Designing a minibinder against a sunflower glutathione S-transferase T3-like protein

Start with a phenylalanine. It sits on a helix of the target, offering a broad, oily aromatic ring to whatever lands there. What should a binder place against it, and what should surround that contact? The target is a glutathione S-transferase T3-like protein from Helianthus annuus, and the sequence used here may be only one domain of it. The binder is a 66-residue minibinder. Every structure and every binding effect below was computed, none measured.

Target sequence: MTSAKWTKVQEEALAKAWVHCSTNKKKGNQQNRDSFWRKILDHFNATVGGSNRTVHQVRSKWNPILTKINFFNGLYQQADRTRGSECKDLDVMKVALKEFKERFPNGFQHVEAWEVVRKHDKWAQVPLLGEEGEGSA

Starting binder sequence: MSEREQQLEDQKIMLEIIREAAAGGGRFSRRYTRNMLPQFLEWRRDFLYYFLSSAAAADDDDDDDD

Computed backbone of the complex, before any changes:
């Protein structure tokens, strides 16, 4: 039964499903978590060509990933803000990955999903660190 | 380490990060903490629900029978 493991392609598809459904989440009508997550599951299945995953399985897989993505993203943006003029994106990535691994010994393993989430318009709406100039003390 | 044990360890680590940010001693702002805390609490609530449910249905992952 090899379908129990999540591949990187499946994690990316889950990220895409979450991003897609998040743009329609706040409609002021009766939204509930089960309806939201069923739409995520439907989108996920359409992307990967069907699966045996349940709503609980996709929710329990995504929530920890998203929480770690938000922490990684904070590290990435901080490294990006403080990079030297000759540092490339890959150098920024290496710093963020190293700092993540200092807290989570297994390292950050969701780069593909993070790339999907970071390109979402909602990304620009979520305030991270002190944003404009160094507000952290 | 099992997947459940790994999530427990990750939750402990994330809680410490959130507490550091809330105390103002870390590199993240209090506003960042406000955004992360609700996501973390949803993860923890969902994990506890799943953990308790899977203890009753360890040989079957389908807990959606309401």

The phenylalanine is the target's F71. Around it lie the target's N70, G74 and T67, with F104 and the positively charged K68 and R103 to one side, and R33, H56, R59 and N63 to the other. The binder brings two helices joined by a loop. Helix 1 carries D10, I13, M14, I17 and E20; the loop carries R27 and F28; helix 2 carries Y32, M36, Q39, W43, D46 and Y49. Each round tests substitutions on the parent sequence, meaning the best design so far.

1. Could Y32F boost the avidity of the binder for the target? Prediction: yes, it likely boosts binding, and F32 enters the parent sequence. Binder Y32, on helix 2, hydrogen-bonds to the backbone of the target's N70 and F71 and packs against F71. F32 gives up those hydrogen bonds, keeps F71 and adds the target's L129. A plausible inference is that a purely nonpolar ring suits this oily patch better than one carrying a hydroxyl.

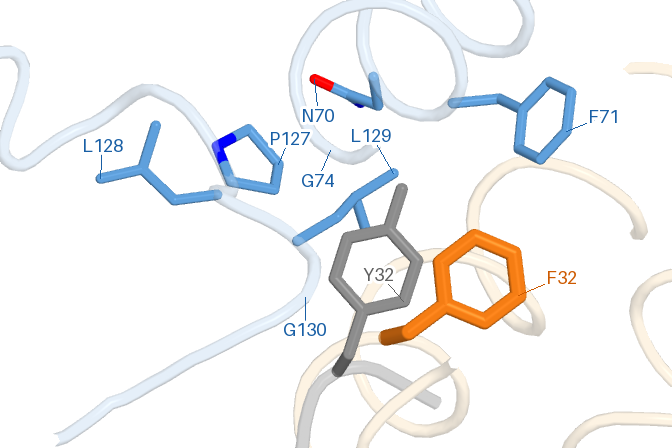
Y32F with the old side chain in gray, the new one in orange and the target's residues, among them N70, F71 and L129, in blue. Each close-up shows one of several predicted models, with close polar atoms joined by dashes; the text follows the consensus of the predictions, so the two can differ.

2. Good or bad for binding: I13F, M14W, Y49T and Y50G together? Prediction: bad, and the parent sequence stands. On helix 1, F13 trades the target's R103 for T67 and K68 while keeping F104; W14 keeps T67, gains P64 and loses F104. On helix 2, T49 and G50 all but lose the target's H56. The pose shifts too, and binder D10 no longer packs on K68 or F104. Perhaps the small residues at 49 and 50 leave H56 poorly covered, but four changes made together cannot be told apart.

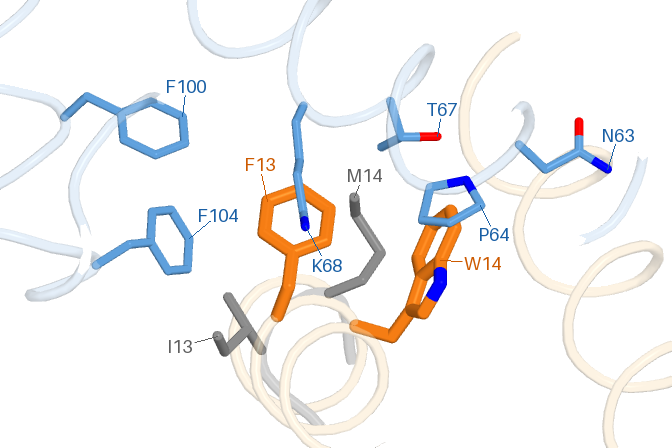
I13F and M14W near the target's P64, T67, K68 and F104, with the old binder laid onto the new pose.

3. Could you kindly advise me whether R27Q, F32Y, R45A and D64K, made together, weaken or strengthen the grip on the target? Prediction: neither; the grip is essentially unchanged, and the parent sequence stays. In the loop, Q27 keeps a hydrogen bond to the target's Q78 but loses the salt bridge to E99. Y32 regains a hydrogen bond to the backbone of N70, yet no longer packs on F71 or L129. A45 removes a positive charge near the target's R33, and K64 loses a faint touch on R38. Meanwhile binder E42 gains contacts with R59 and N63. Gains and losses may simply offset each other.

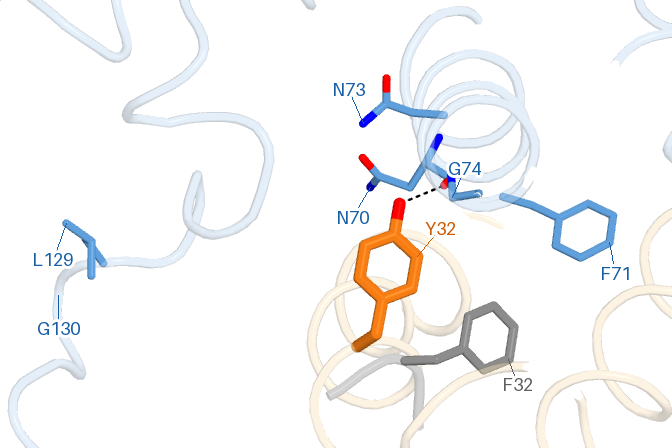
F32Y beside the target's N70, F71, G74 and L129.

4. Does the D64A variant bind the target less well than the parent sequence? Prediction: no, just as well, so nothing is carried forward. D64 lies in the binder's tail and only grazes the target's R38; A64 has no steady contact at all. Elsewhere, binder M36 picks up F71 while R27 drops its hydrogen bond to Q78. With so little contact at position 64 to begin with, there is probably little to lose.

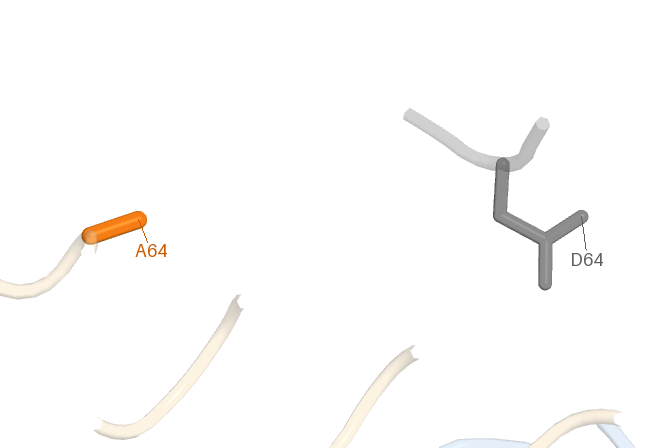
D64A with the old binder laid onto the new pose, where no target residue is close enough to be drawn.

5. Could P38R boost the avidity of the binder for the target? Prediction: yes, it likely boosts binding, and R38 joins the parent sequence. P38, on helix 2, has no steady contact, and binder R38 merely grazes the target's E132. Opposite charges may help slightly there, but so light a touch hardly explains the gain. The pose also shifts: binder F28 reaches the target's G74, F32 reaches N70, and M36 gains F71 while giving up T67 and N70.

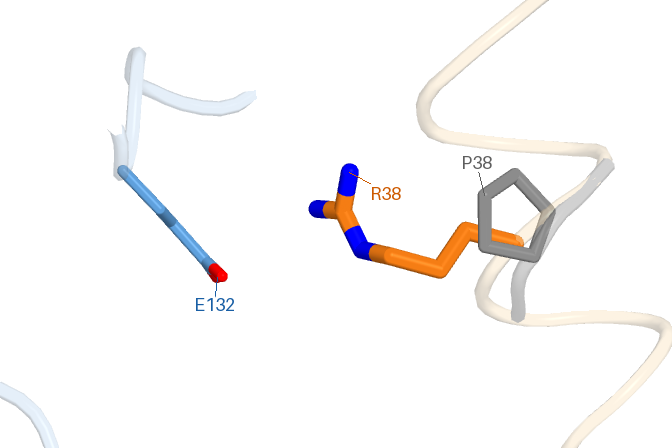
P38R reaching toward the target's E132.

6. Good or bad for binding: E3D, F28L, R31Q and D46E as a set? Prediction: bad, and the parent sequence is kept. Position 3 touches nothing before or after. In the loop, F28 packs on the target's F71 and G74, whereas L28 only brushes Q78. On helix 2, Q31 loses a salt bridge to the target's E131. E46 holds R59 but lets go of R33 and N63, and binder E42 also loses R33. Lost charge pairing and a lost aromatic contact both fit the result, though the set cannot say which matters more.

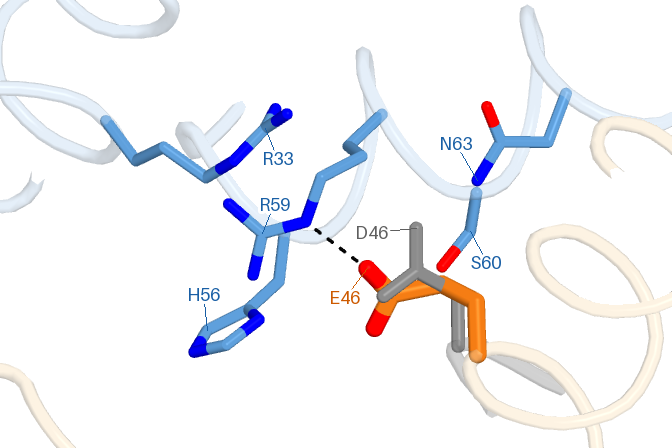
D46E near the target's R33, R59, S60 and N63.

7. Could you kindly advise me whether E20L weakens or strengthens the grip of this binder on the target? Prediction: it weakens it, and by a large margin, so E20 stays. On helix 1, E20 forms a salt bridge with the target's R103. L20 packs on R103 and F71 instead, which looks like a fair exchange until one considers charge: R103 has lost its negative partner, the likely reason for the drop. The pose shifts as well, and binder D10 no longer packs on K68 and F104.

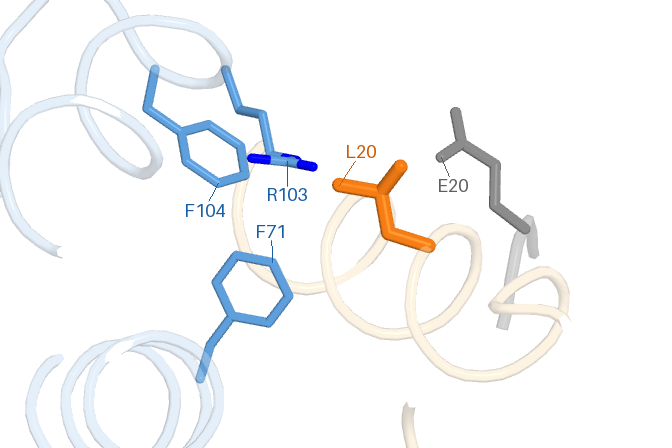
E20L against the target's F71, R103 and F104.

8. Does the E3M variant bind the target less well than the parent sequence? Prediction: no, just as well, and the parent sequence stays. Position 3, near the start of helix 1, has no steady contact with either side chain. The pose shifts a little, and binder D46 loses its salt bridge to the target's R33 without any predicted penalty. A residue that meets nothing probably has little say in binding.

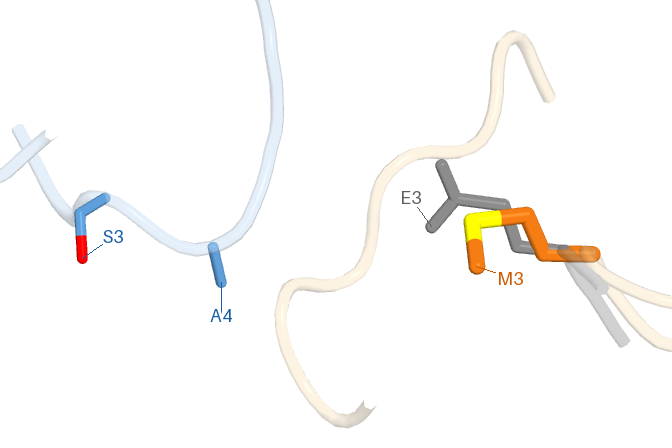
E3M, with the target's S3 and A4 the nearest residues drawn.

9. Could A55L boost the avidity of the binder for the target? Prediction: no, binding likely stays level, and A55 remains. Position 55 is toward the far end of helix 2, where neither the small A55 nor the larger L55 makes steady contact. Extra oily bulk presumably helps only where it meets a partner. Once more the D46 salt bridge to the target's R33 disappears, with no predicted cost.

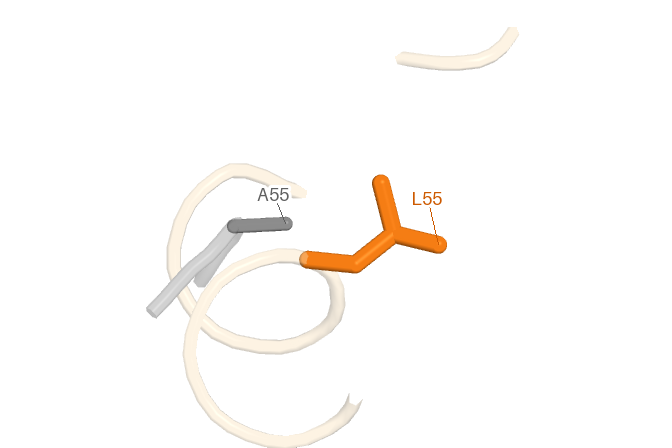
A55L with the old binder laid onto the new pose, where no target residue is close enough to be drawn.

10. Good or bad for binding: N35R? Prediction: neither good nor bad, and the parent sequence is unchanged. On helix 2, N35 only skims the target's N70 and G130. R35 is longer and packs on W123 and V126, a visible gain in contact. But binder D46 loses both its salt bridge to R33 and its hydrogen bond to N63. The new contacts may be balanced by those losses; more touching need not mean tighter predicted binding.

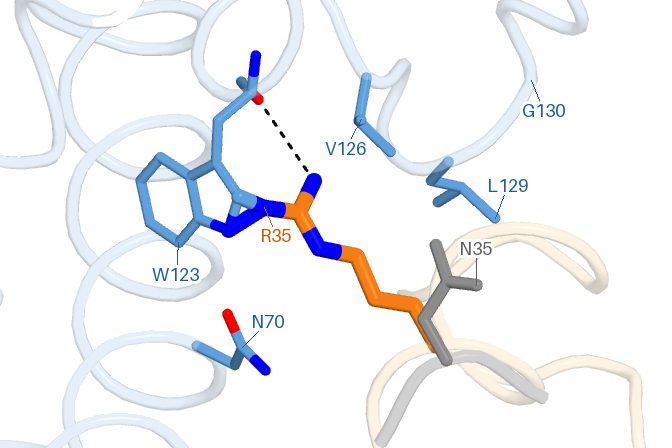
N35R near the target's W123, V126, N70 and G130.

11. Could you kindly advise me whether M1D, I13E, F28L and D59Q, taken together, weaken or strengthen the grip on the target? Prediction: they weaken it, and the parent sequence stands. Positions 1 and 59 make no steady contact before or after. On helix 1, I13 packs on the target's R103 and F104, while E13 turns to K68 with a salt bridge. In the loop, L28 leaves F71 and G74 for V126. Putting a charge where an oily side chain met F104 may be costly, but the whole pose is different, so no single change can be blamed.

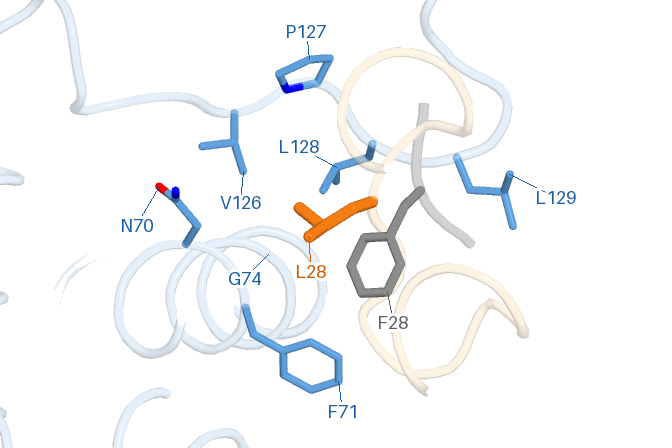
F28L near the target's F71, G74, V126 and L129.

12. Does the E9Q variant bind the target less well than the parent sequence? Prediction: no, just as well, and E9 is retained. Position 9, on helix 1, has no steady contact, so swapping its negative charge for a neutral amide probably matters little. Elsewhere, binder D46 exchanges its hydrogen bond to the target's N63 for hydrogen bonds to S60.

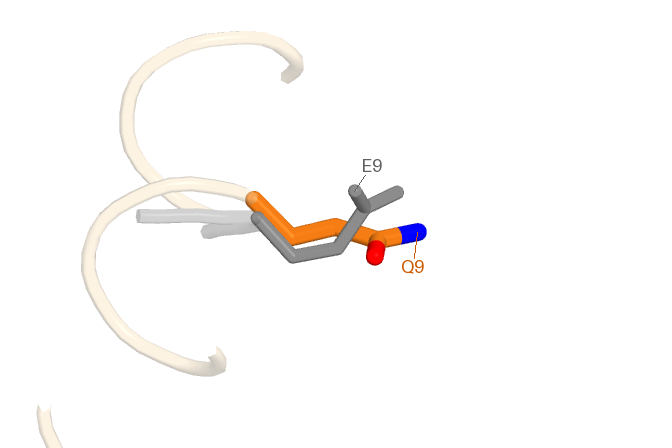
E9Q, where no target residue is close enough to be drawn.

13. Could E20I boost the avidity of the binder for the target? Prediction: no, it likely reduces binding, and severely; E20 stays. I20 packs on the target's F71 and R103, just as L20 does, and the salt bridge to R103 is gone again. Two different oily side chains, tried alone, give the same large predicted loss. That strengthens the inference that R103 needs a negative charge opposite it.

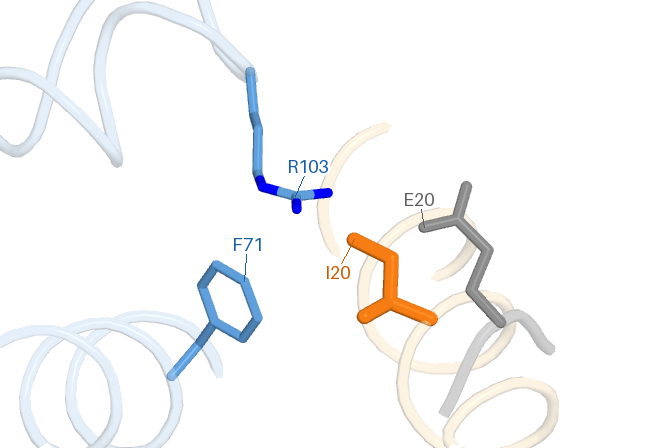
E20I against the target's F71 and R103.

14. Good or bad for binding: Y49L? Prediction: neither good nor bad, and the parent sequence holds. On helix 2, Y49 packs on the target's H56, and L49 loses that contact altogether. Binder D46 also parts from R33. An aromatic contact disappears, yet the prediction does not move, so this one is probably peripheral.

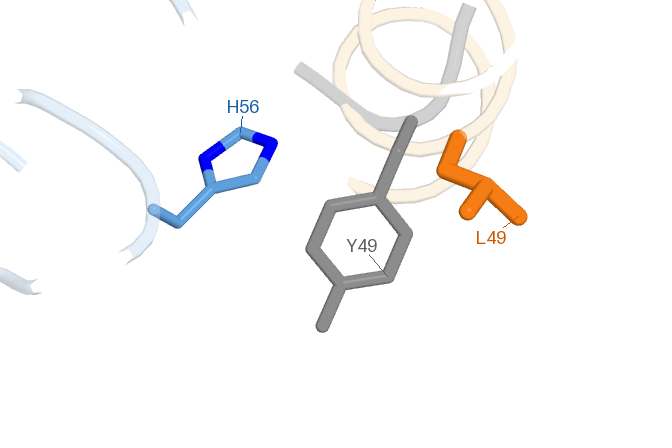
Y49L beside the target's H56.

15. Could you kindly advise me whether D59L weakens or strengthens the grip of this binder on the target? Prediction: neither; the grip is essentially unchanged, and D59 stays. Position 59, in the tail, meets nothing as either residue. With the shift in pose, binder F32 loses the target's N70, and both E42 and D46 lose their salt bridges to R33. The contacts do not explain why those losses go unpunished.

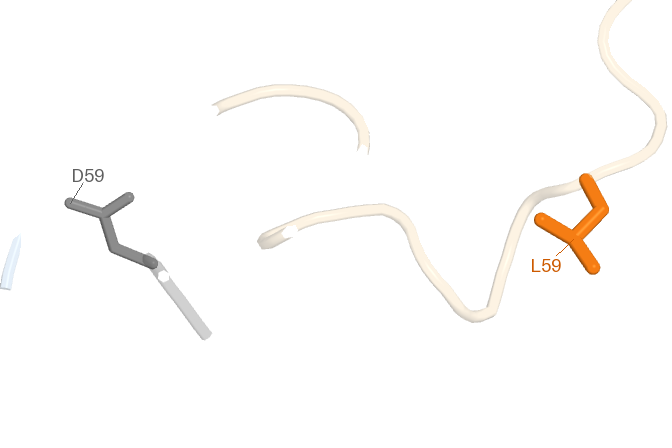
D59L with the old binder laid onto the new pose, where no target residue is close enough to be drawn.

16. Does the E3D variant bind the target less well than the parent sequence? Prediction: no, just as well, and E3 remains. D3 keeps the negative charge on a shorter side chain, and neither version makes steady contact. The D46 salt bridge to the target's R33 is lost here too. As with E3M, the likely reason is that position 3 has no real partner.

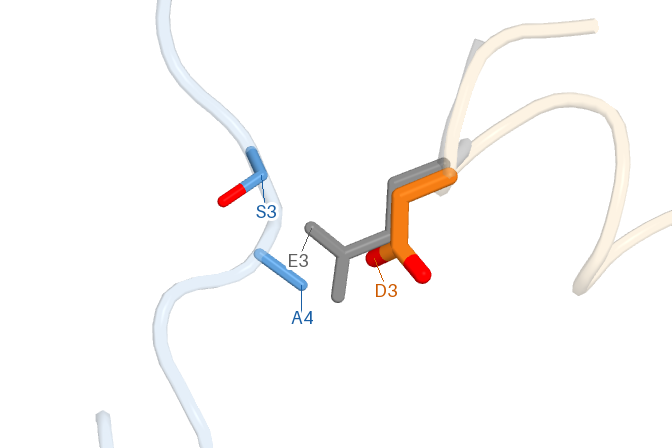
E3D, with the target's S3 and A4 the nearest residues drawn.

17. Could E3R, M36L, R45D and D64A together boost the avidity of the binder for the target? Prediction: yes, they likely boost binding, and all four enter the parent sequence. R3 now grazes the target's S3. On helix 2, L36 packs on N70 as well as F71, where M36 had F71 alone. D45 replaces a positive charge that sat close to the target's R33. Easing that repulsion may help, but R45A brought no gain within its own set, and the four changes here are not separated. D64A alone was level on an earlier parent. Binder D46 loses R33 and N63 even so.

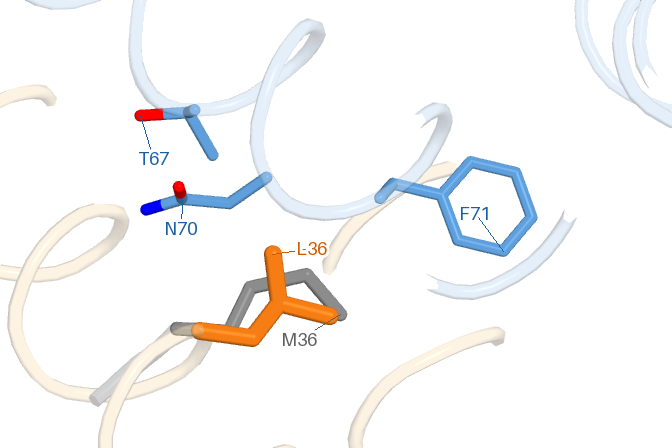
M36L against the target's T67, N70 and F71.

18. Good or bad for binding: F51Y? Prediction: neither good nor bad, and F51 stays. Position 51, on helix 2, has no steady contact with either ring, so the added hydroxyl probably finds nothing to work with on the target. The one change is elsewhere: binder Q39 gains a hydrogen bond to the target's N63, with no predicted benefit.

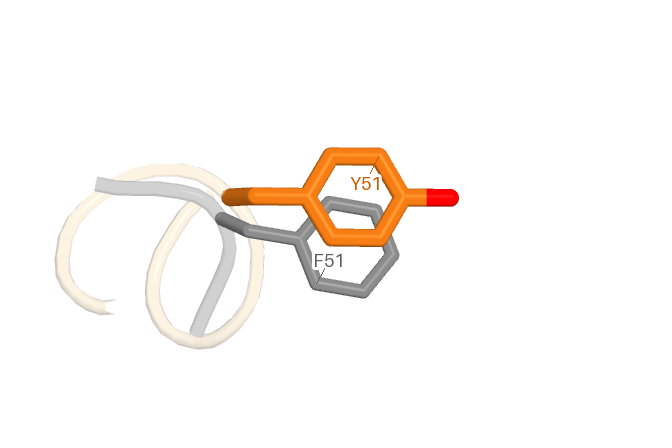
F51Y, where no target residue is close enough to be drawn.

19. Could you kindly advise me whether R31N weakens or strengthens the grip of this binder on the target? Prediction: neither; the grip is essentially unchanged, and R31 is kept. In this parent sequence, R31 on helix 2 no longer has a steady contact, and N31 has none either. Removing a charge that is not paired probably costs little. Binder Q39 again gains its hydrogen bond to the target's N63.

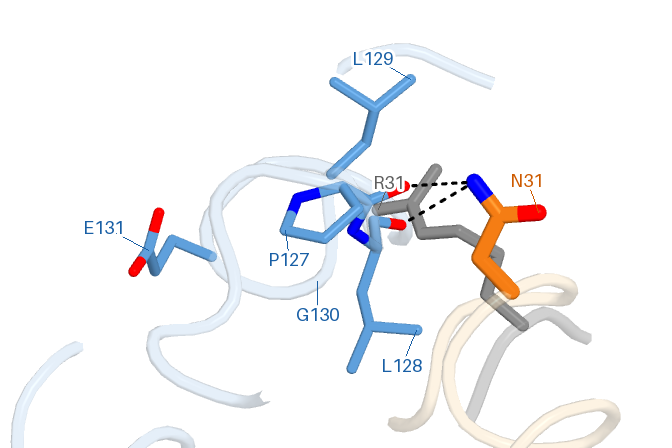
R31N near the target's P127, L129, G130 and E131.

The best design overall is the parent sequence formed in round 17. It carries E3R, Y32F, M36L, P38R, R45D and D64A, and its predicted improvement over the start is large.

Best binder sequence: MSRREQQLEDQKIMLEIIREAAAGGGRFSRRFTRNLLRQFLEWRDDFLYYFLSSAAAADDDDDADD

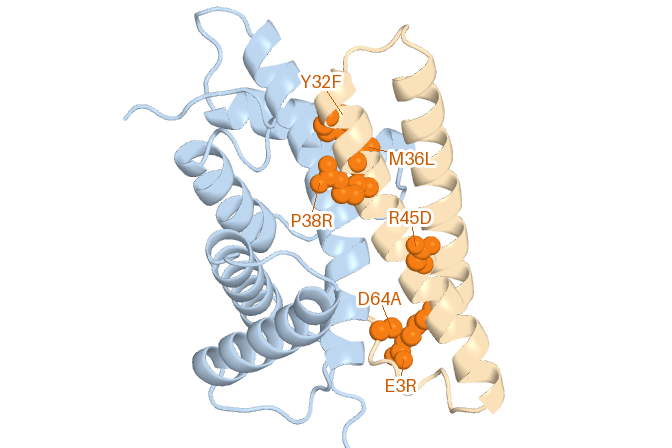
The whole final complex, with the target in pale blue, the binder in pale orange and the side chains that differ from the start as orange spheres.

So what does this target want from a binder? The predictions favor an oily center with charges placed around it. Against the target's F71, they favor nonpolar side chains: F32 and L36 from helix 2, I17 from helix 1 and F28 from the loop. F32 has the clearest support, since Y32F was tested alone; L36 arrived with other changes, and F28L appeared only in sets that did worse. Against F104, the model uses I13, M14 and I17, and the sets that altered I13 also did worse.

Around that center, the target's positive residues call for negative partners. E20 opposite R103 is the firmest lesson, because both L and I there cost a great deal. D10 pairs with K68, E42 with R33 and D46 with R59, while R27 answers the target's negative E99. These pairings fit the charge pattern, but D10 and E42 were never substituted, and D46 and R27 only within sets. The D46 link to R33 seems dispensable, having vanished in several level rounds and in the best design. W43, packing on N63, P64 and T67, is also untested.

What should be avoided? Above all, an oily residue at 20. With less certainty, a charge at 13, a leucine at 28, or a positive charge at 45 facing R33. Positions 9, 51, 55 and 59 make no steady contact and tolerated the single changes tried, as did 49 despite its touch on H56. The predictions favor spending effort where a side chain has a partner, and matching that partner's character first.